# Refining a minibinder against a DUF7674 protein

The target is a DUF7674 domain-containing protein from Bacteroidota.

Target sequence: MNTHQAAADITATLPELTHEVSRSINLQNPFALIRILTRYTQKMVQQHNTAMAEKCMTLIGRIYTKGDLMIKHAVEDVFVFSMDRITISCTLSERNHLVKNIPAPLYRVYLKQVYKSGM

Starting binder sequence: MRAVRAFRRLIGSLIRFWSQLPGLSDEEIDASLRAQFEEKRADFMEDLILVEGLSEEEAEEVWREMERELERLVRERRRR

This is the structural model for those sequences.
């Protein structure tokens, strides 16, 4: 899955993002593309829209699993590094629920970031 | 602080991404890096204030440090 294919998956899953995702820079730059999904996920969590936040978590997990090397780096460097900001407004229950939807490989990246900063 | 380490890693990834694209001059690479770096300002300021607990003034000072770091890395890239 290259950046163009990831953009297609985002728009098929979240059609409300179609206009923003279809801009040419977002089709060519995985860091810009993943930022769109990251900001949308943050917005849905802030609004306590649990159903949409879960949909976003499932989508980012699929993109990470199927993505090429550049897509995987973008997910790690843009989405995973934003997890604390994304979840800052969550109750403990909401946070645990969202974290359970993260694929194990991606969750391990998050834990390494947290433990590295704590060491 | 974790937010600063995460942001530095992102800057490094952006430099690598733009530097590997074919057909870009050094001026085009630098302009694209600066534009994308500036795009991340709002995100990073949210991390500093909401997650790290900095005041707005403290967060602005950290941002200026990141701006200086980007310019150093841009200059370093051109020497290689």
């Amino acid at each position: 899955m290259n950046t163009h294919q990831a953009a297609a998956d985002i728009t098929a899953t979240l059609p409300e993002l179609t206009h923003e995702v279809s801009r040419s820079i977002n089709l060519q730059n995985p860091f810009a593309l993943i930022r769109i999904l990251t900001r949308y996920t943050q917005k849905m969590v802030q609004q306590h829209n649990t159903a949409m936040a879960e949909k976003c978590m499932t989508l980012i997990g699929r993109i990470y699993t199927k993505g090429d090397l550049m897509i995987k780096h973008a997910v790690e460097d843009v989405f995973v590094f934003s997890m604390d900001r994304i979840t800052i407004s969550c109750t403990l229950s909401e946070r645990n629920h969202l974290v359970k939807n993260i694929p194990a490989p991606l969750y391990r990246v998050y834990l390494k970031q947290v433990y590295k900063s704590g060491m | 602080m974790r937010a600063v380490r995460a942001f530095r890693r992102l800057i490094g990834s952006l430099i690598r991404f733009w530097s590997q694209l074919p057909g870009l001059s050094d001026e085009e690479i630098d302009a694209s890096l600066r534009a994308q770096f500036e795009e991340k300002r709002a995100d990073f300021m949210e991390d500093l204030i909401l997650v790290e607990g900095l005041s707005e003034e403290e967060a602005e000072e950290v941002w200026r440090e990141m701006e200086r770091e980007l310019e150093r890395l841009v200059r370093e890239r051109r020497r290689r």

Every structure and binding outcome here comes from prediction, not from measurement.

## Trial 1: Ala6Leu + Gln36Thr

The starting design is the first parent. Its Ala6 rests against target Phe81, and its Gln36 hydrogen-bonds to target Asn29. With Ala6Leu + Gln36Thr, it is expected to be a much weaker binder.

Leucine keeps the Phe81 contact and reaches target Gln113, while threonine loses hold of the target. The missing hydrogen bond, the extra bulk at position 6, or both may be responsible.

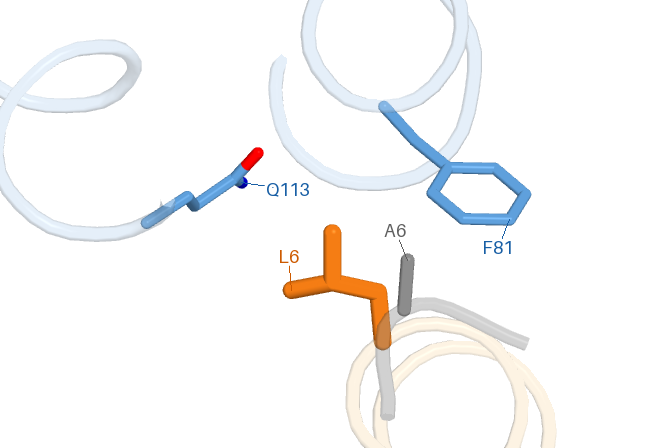
Ala6Leu, with the old side chain in gray, the new one in orange, and target Phe81 and Gln113 in blue. The close-ups each come from a single predicted structure, whose polar contacts are dashed; the text counts only contacts that most of the models share.

## Trial 2: Arg2Lys + Gln36Thr

Gln36Thr returns alongside Arg2Lys, which replaces an arginine that forms a salt bridge with target Asp84 and touches Ser117. This variant is less likely to bind, by the model.

Lysine preserves both contacts and adds a hydrogen bond to the backbone of target Phe81. Threonine only grazes target Asn29, so the shorter reach at position 36 is the likelier cause.

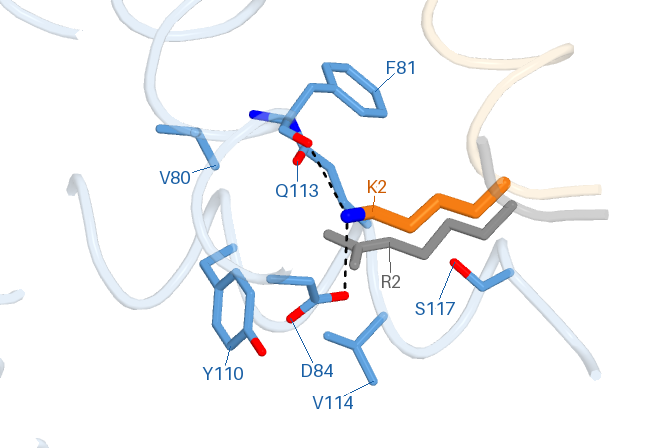
Arg2Lys near target Phe81, Asp84 and Ser117.

## Trial 3: Ala42Pro + Asp47Asn

Binder Ala42 has no lasting target contact, while Asp47 forms a salt bridge with target Arg85. Ala42Pro + Asp47Asn is expected to be a much stronger binder and becomes the parent.

Asparagine hydrogen-bonds to both Arg85 and the backbone of target Phe81, and binder Phe7 now meets Phe81 too. Unlike aspartate, an amide side chain can donate a hydrogen bond, which may explain the gain. Proline makes no steady contact but could contribute by reshaping the second helix.

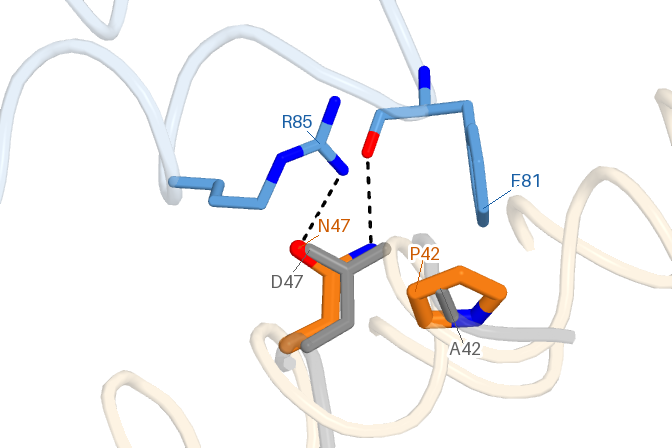
Ala42Pro + Asp47Asn, with target Phe81 and Arg85.

## Trial 4: Ala6Leu + Phe17His

In the new parent, Ala6 touches target Val80 and Phe81. Further along the first helix, Phe17 lies against target Asn29, Pro30, Phe31 and Met70. By the model, Ala6Leu + Phe17His is far less likely to bind.

Histidine hydrogen-bonds to the backbone of target Gln28 but gives up Asn29 and Phe31, and leucine trades Val80 for Gln113. A polar ring probably suits this largely hydrophobic patch poorly, though Ala6Leu is again a suspect.

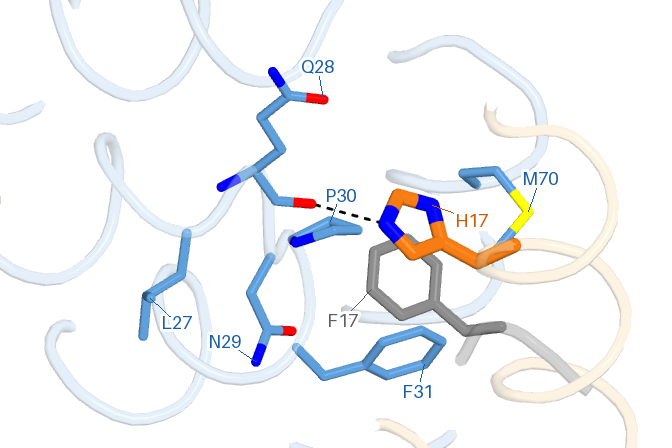
Phe17His beside target Gln28, Pro30, Phe31 and Met70.

## Trial 5: Arg5Ile + Phe17Met

Arg5Ile replaces a residue that hydrogen-bonds to the backbone of target Gln113, and Phe17Met replaces the ring on the Pro30 patch. The result is expected to be a much weaker binder.

The variant cannot be placed reliably on the target, so there are no contacts to explain the loss.

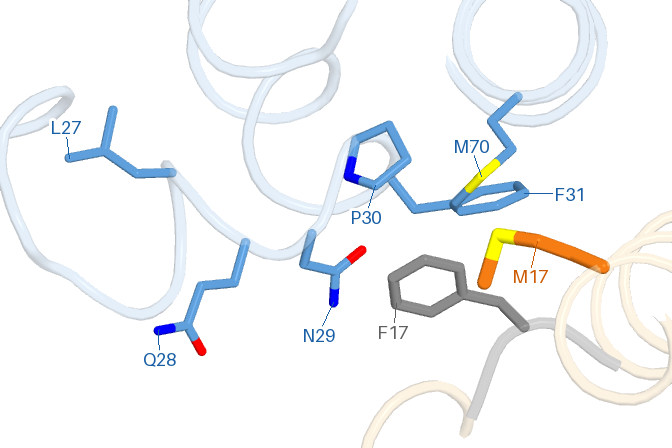
Phe17Met, with target Asn29, Pro30, Phe31 and Met70.

## Trial 6: Arg5Glu + Phe17Tyr

At the same two binder positions, Arg5Glu reverses the charge near target Gln113 and Phe17Tyr adds a hydroxyl to the ring. Binding is far less likely, by the model.

Tyrosine retains most of the packing and bonds to the backbone of target Gln28. Glutamate loses the Gln113 bond, and binder Ala6 and Phe7 lose target Val80 and Phe81, respectively. The first helix may sit less snugly, through either change.

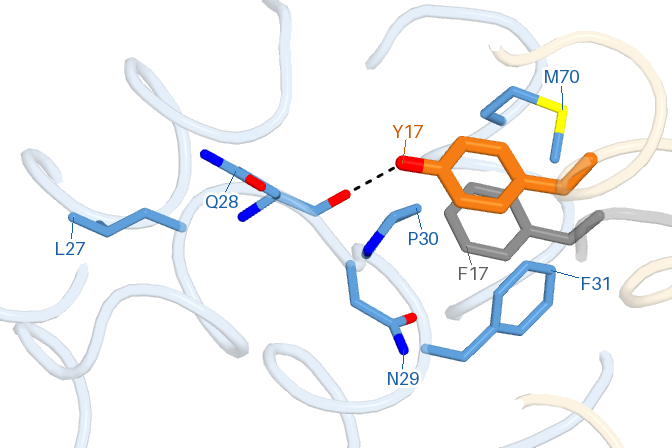
Phe17Tyr beside target Gln28, Pro30, Phe31 and Met70.

## Trial 7: Leu10Met + Glu39Lys

Binder Leu10 nestles among target Phe31, Asp77 and Phe81, while binder Glu39 lies against target Arg35. Leu10Met + Glu39Lys is expected to be a far weaker binder.

No dependable binding arrangement emerges. Repulsion between the lysine and Arg35 is plausible, but the methionine's part is unknown.

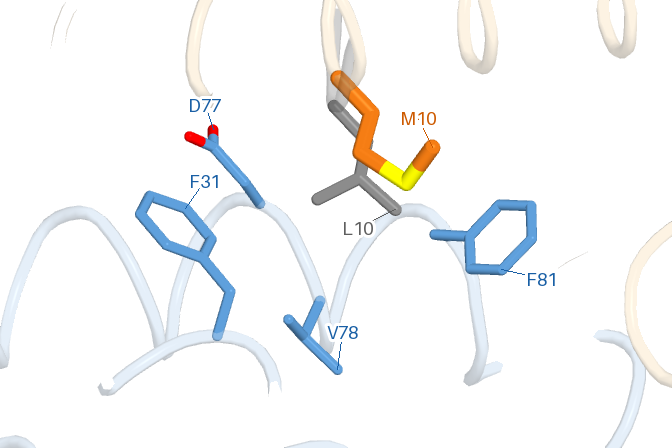
Leu10Met, overlaid on the parent's pose, with target Phe31, Asp77, Val78 and Phe81.

## Trial 8: Leu14His + Asp43Tyr

The parent's Leu14 touches target Phe31, and its Asp43 forms salt bridges with target Arg35 and Arg39. After Leu14His + Asp43Tyr, the design is much less likely to bind, by the model.

Its position on the target is uncertain. Making a hydrophobic contact polar and removing a charge between two arginines could each be costly.

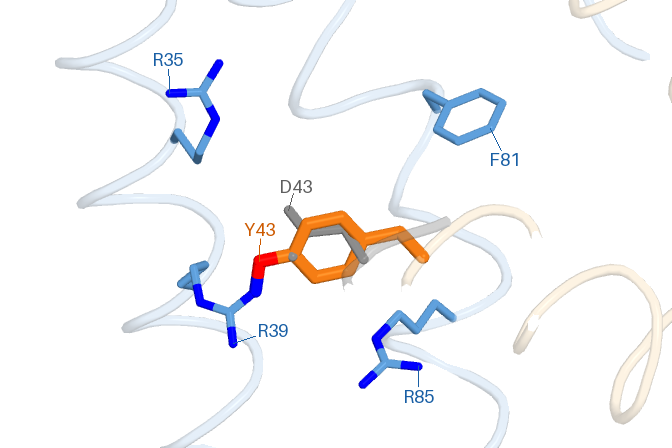
Asp43Tyr, with target Arg35, Arg39, Phe81 and Arg85.

## Trial 9: Glu39Lys + Glu46Arg

Binder Glu39 sits by target Arg35, and binder Glu46 pairs with target Arg39 and Arg85 while hydrogen-bonding to Gln42. Glu39Lys + Glu46Arg is expected to give a much weaker binder.

The prediction settles on no trustworthy complex, perhaps because two positive side chains would now face an arginine-rich surface.

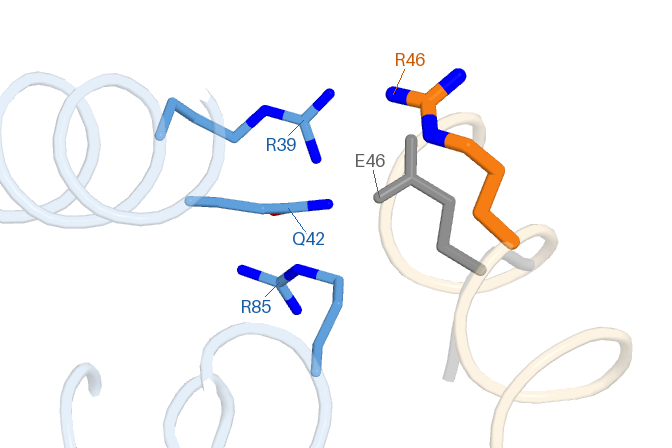
Glu46Arg, overlaid on the parent's pose, with target Arg39, Gln42 and Arg85.

## Trial 10: Lys40Ser + Asp43Gly

Binder Lys40 leans on target Arg35, one of the two arginines paired with binder Asp43. By the model, Lys40Ser + Asp43Gly makes binding far less likely.

Serine hydrogen-bonds to Arg35, but glycine offers only a backbone hydrogen bond to target Arg85. The lost salt bridges probably matter, and glycine may also loosen the helix.

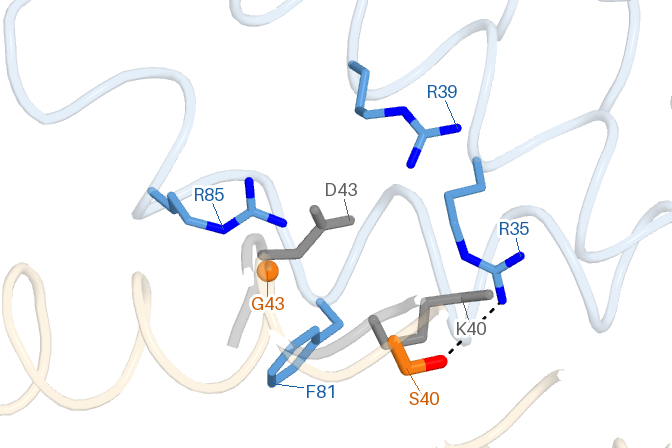
Lys40Ser + Asp43Gly, with target Arg35, Arg39, Phe81 and Arg85.

## Trial 11: Phe17Thr + Trp18Thr

Binder Phe17 covers the target's Pro30 patch, and its neighbor Trp18 touches target Asn29. Phe17Thr + Trp18Thr is expected to be a much weaker binder.

Without a reliable placement, the reason is a guess: two small threonines probably cannot cover the surface that two aromatic side chains did.

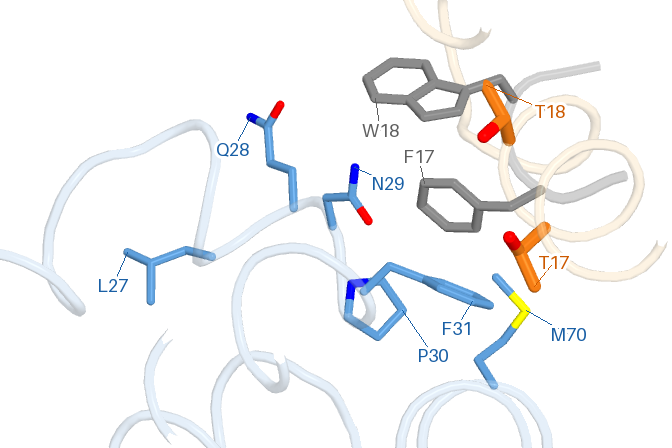
Phe17Thr + Trp18Thr, with target Asn29, Pro30, Phe31 and Met70.

## Trial 12: Lys40Phe + Phe44Leu

On the binder's second helix, Lys40 contacts target Arg35 and Phe44 contacts target Phe81. Lys40Phe + Phe44Leu is more likely to bind, by the model, and takes over as the parent.

The new phenylalanine reaches target Val78 as well as Arg35, leucine maintains the Phe81 contact, and binder Trp18 picks up target Ile25. Swapping a positive charge beside Arg35 for hydrophobic packing is a plausible benefit, although the trial cannot separate the two changes.

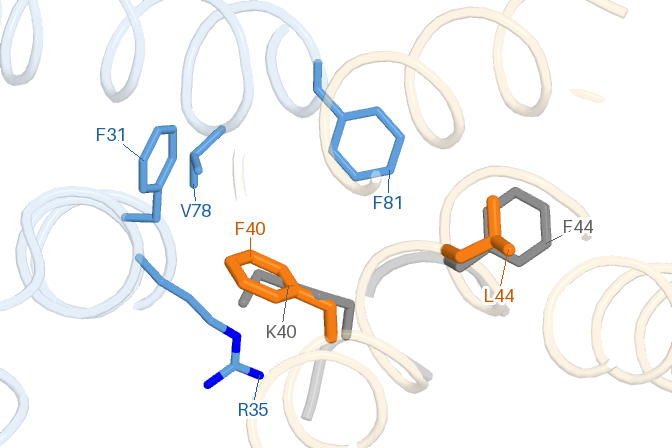
Lys40Phe + Phe44Leu, with target Phe31, Arg35, Val78 and Phe81.

## Trial 13: Phe17Leu + Glu46Arg

Phe17Leu replaces the ring on the target's Pro30 patch, and Glu46Arg replaces the acid facing target Arg39, Gln42 and Arg85. A far weaker binder is expected.

Leucine touches only Pro30. Arginine still lies against Arg85, but both salt bridges and the Gln42 hydrogen bond disappear. Either loss could account for the drop.

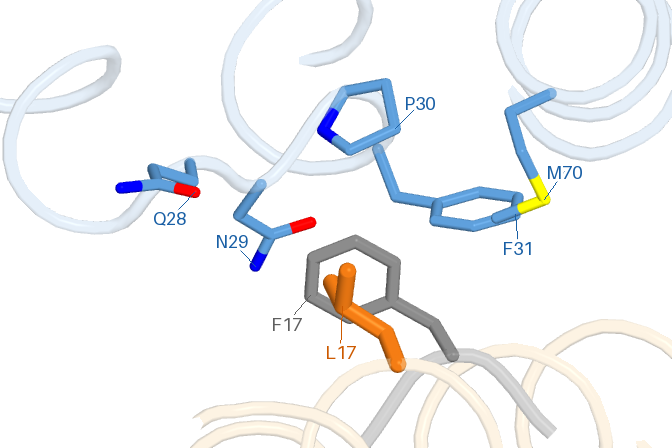
Phe17Leu beside target Asn29, Pro30, Phe31 and Met70.

## Trial 14: Leu14Phe + Leu44Pro

Binder Leu14 and Leu44 rest on target Phe31 and Phe81, respectively. With Leu14Phe + Leu44Pro, the design is less likely to bind, by the model.

Both new residues keep those partners, so the contacts do not explain the result. Proline may strain the helix here, or the larger ring may fit less well.

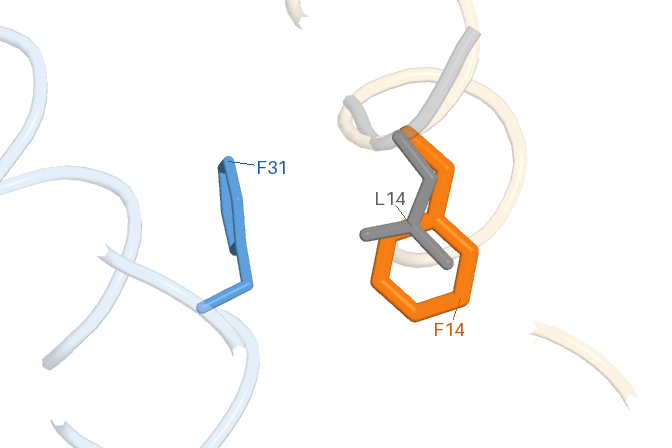
Leu14Phe next to target Phe31.

## Trial 15: Asp43Ser + Leu44Asn

In this parent, Asp43 forms salt bridges with target Arg35, Arg39 and Arg85, and Leu44 meets target Phe81. Asp43Ser + Leu44Asn is expected to be a weaker binder.

Serine retains just a backbone hydrogen bond to Arg85, and asparagine hardly reaches Phe81. Reduced charge pairing and hydrophobic contact probably share the cost.

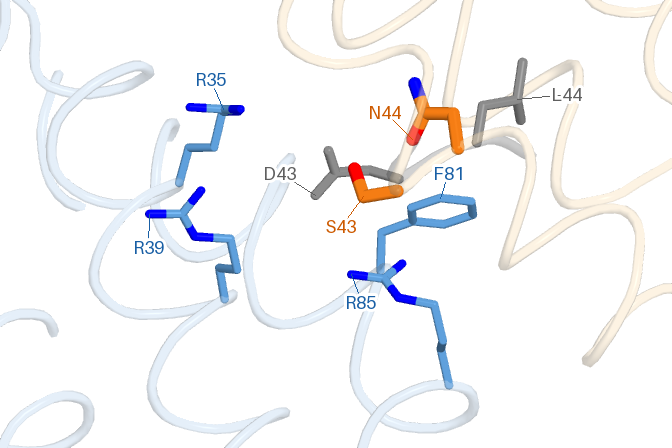
Asp43Ser + Leu44Asn, with target Arg35, Arg39, Phe81 and Arg85.

## Trial 16: Arg2Lys + Asp26Glu

Binder Arg2 pairs with target Asp84 and touches Val114 and Ser117, whereas binder Asp26 has no steady target partner. Arg2Lys + Asp26Glu is about as likely to bind as the parent, by the model, and is not carried forward.

Lysine keeps only the salt bridge, and glutamate stays off the interface. Charge may be what counts at position 2, which adds to the suspicion on Gln36Thr in trial 2.

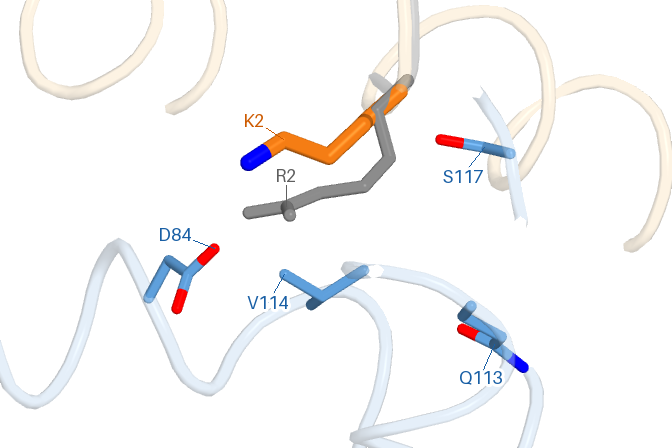
Arg2Lys near target Asp84, Val114 and Ser117.

## Trial 17: Arg2Tyr + Leu10Arg

Arg2Tyr removes the charge facing target Asp84, while Leu10Arg adds one where leucine touches target Asp77. The variant is expected to be a much weaker binder.

Tyrosine hydrogen-bonds to target Gln113, and arginine bonds to the backbone of Asp77 and touches target Val78. These contacts apparently cannot offset losing the Asp84 salt bridge, placing a charge among hydrophobic residues, or both.

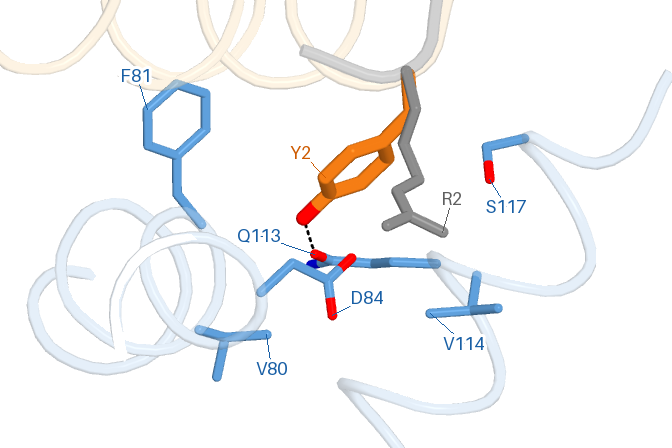
Arg2Tyr near target Asp84, Gln113, Val114 and Ser117.

## Trial 18: Arg5His + Pro42Glu

Binder Arg5 now only brushes target Ser117, as binder Pro42 does target Arg35 and Arg39. Arg5His + Pro42Glu is expected to bind about as strongly as the parent, which stays.

Histidine makes no lasting contact. Glutamate forms salt bridges with both arginines, while binder Arg9 loses target Gln113. Gains and losses may cancel, and proline seems dispensable at position 42.

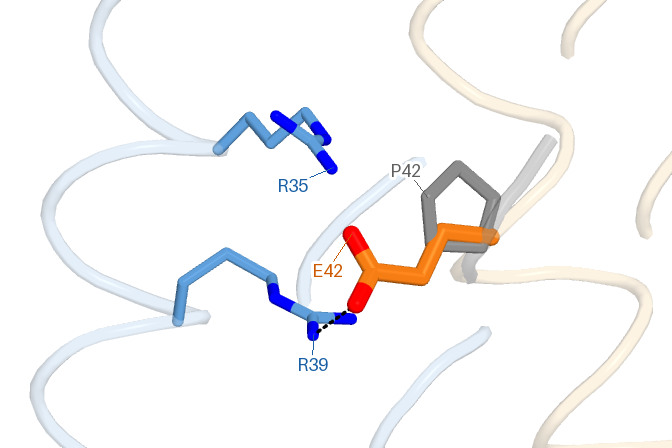
Pro42Glu beside target Arg35 and Arg39.

## What this target wants from a binder

The best design comes from trial 12 and carries Lys40Phe + Ala42Pro + Phe44Leu + Asp47Asn. It is expected to be a much stronger binder than the starting design, and its interface is confidently predicted.

Final binder sequence: MRAVRAFRRLIGSLIRFWSQLPGLSDEEIDASLRAQFEEFRPDLMENLILVEGLSEEEAEEVWREMERELERLVRERRRR

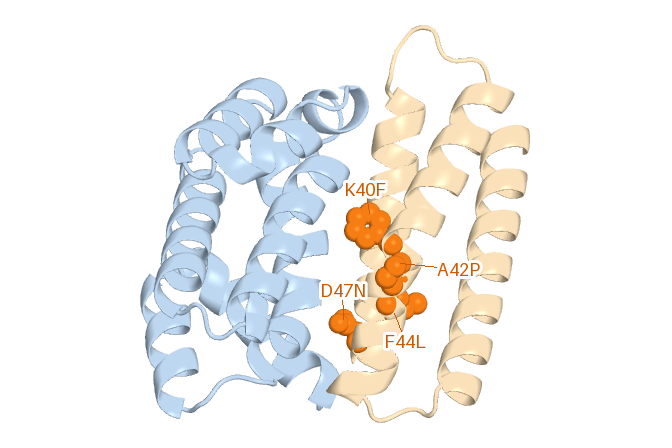
The final complex, with the target in pale blue, the binder in pale orange, and side chains that differ from the start as orange spheres.

Because changes came in pairs, preferences at single positions are inferences. On the binder's first helix, the predictions favor a positive residue at 2 for target Asp84, a small one at 6, leucines at 10 and 14, and phenylalanine at 17 against target Pro30, Phe31 and Met70. Every variant lacking that phenylalanine fares much worse.

On the second helix, they favor acids at 39, 43 and 46, facing target Arg35, Arg39 and Arg85. Hydrophobic residues suit 40 and 44, against target Val78 and Phe81. Amides suit 36, for target Asn29, and 47, for target Arg85 and the Phe81 backbone.

The predictions argue against positive charges opposite the target's arginines, polar replacements at hydrophobic contacts, and shortening the side chains at binder positions 36 and 43.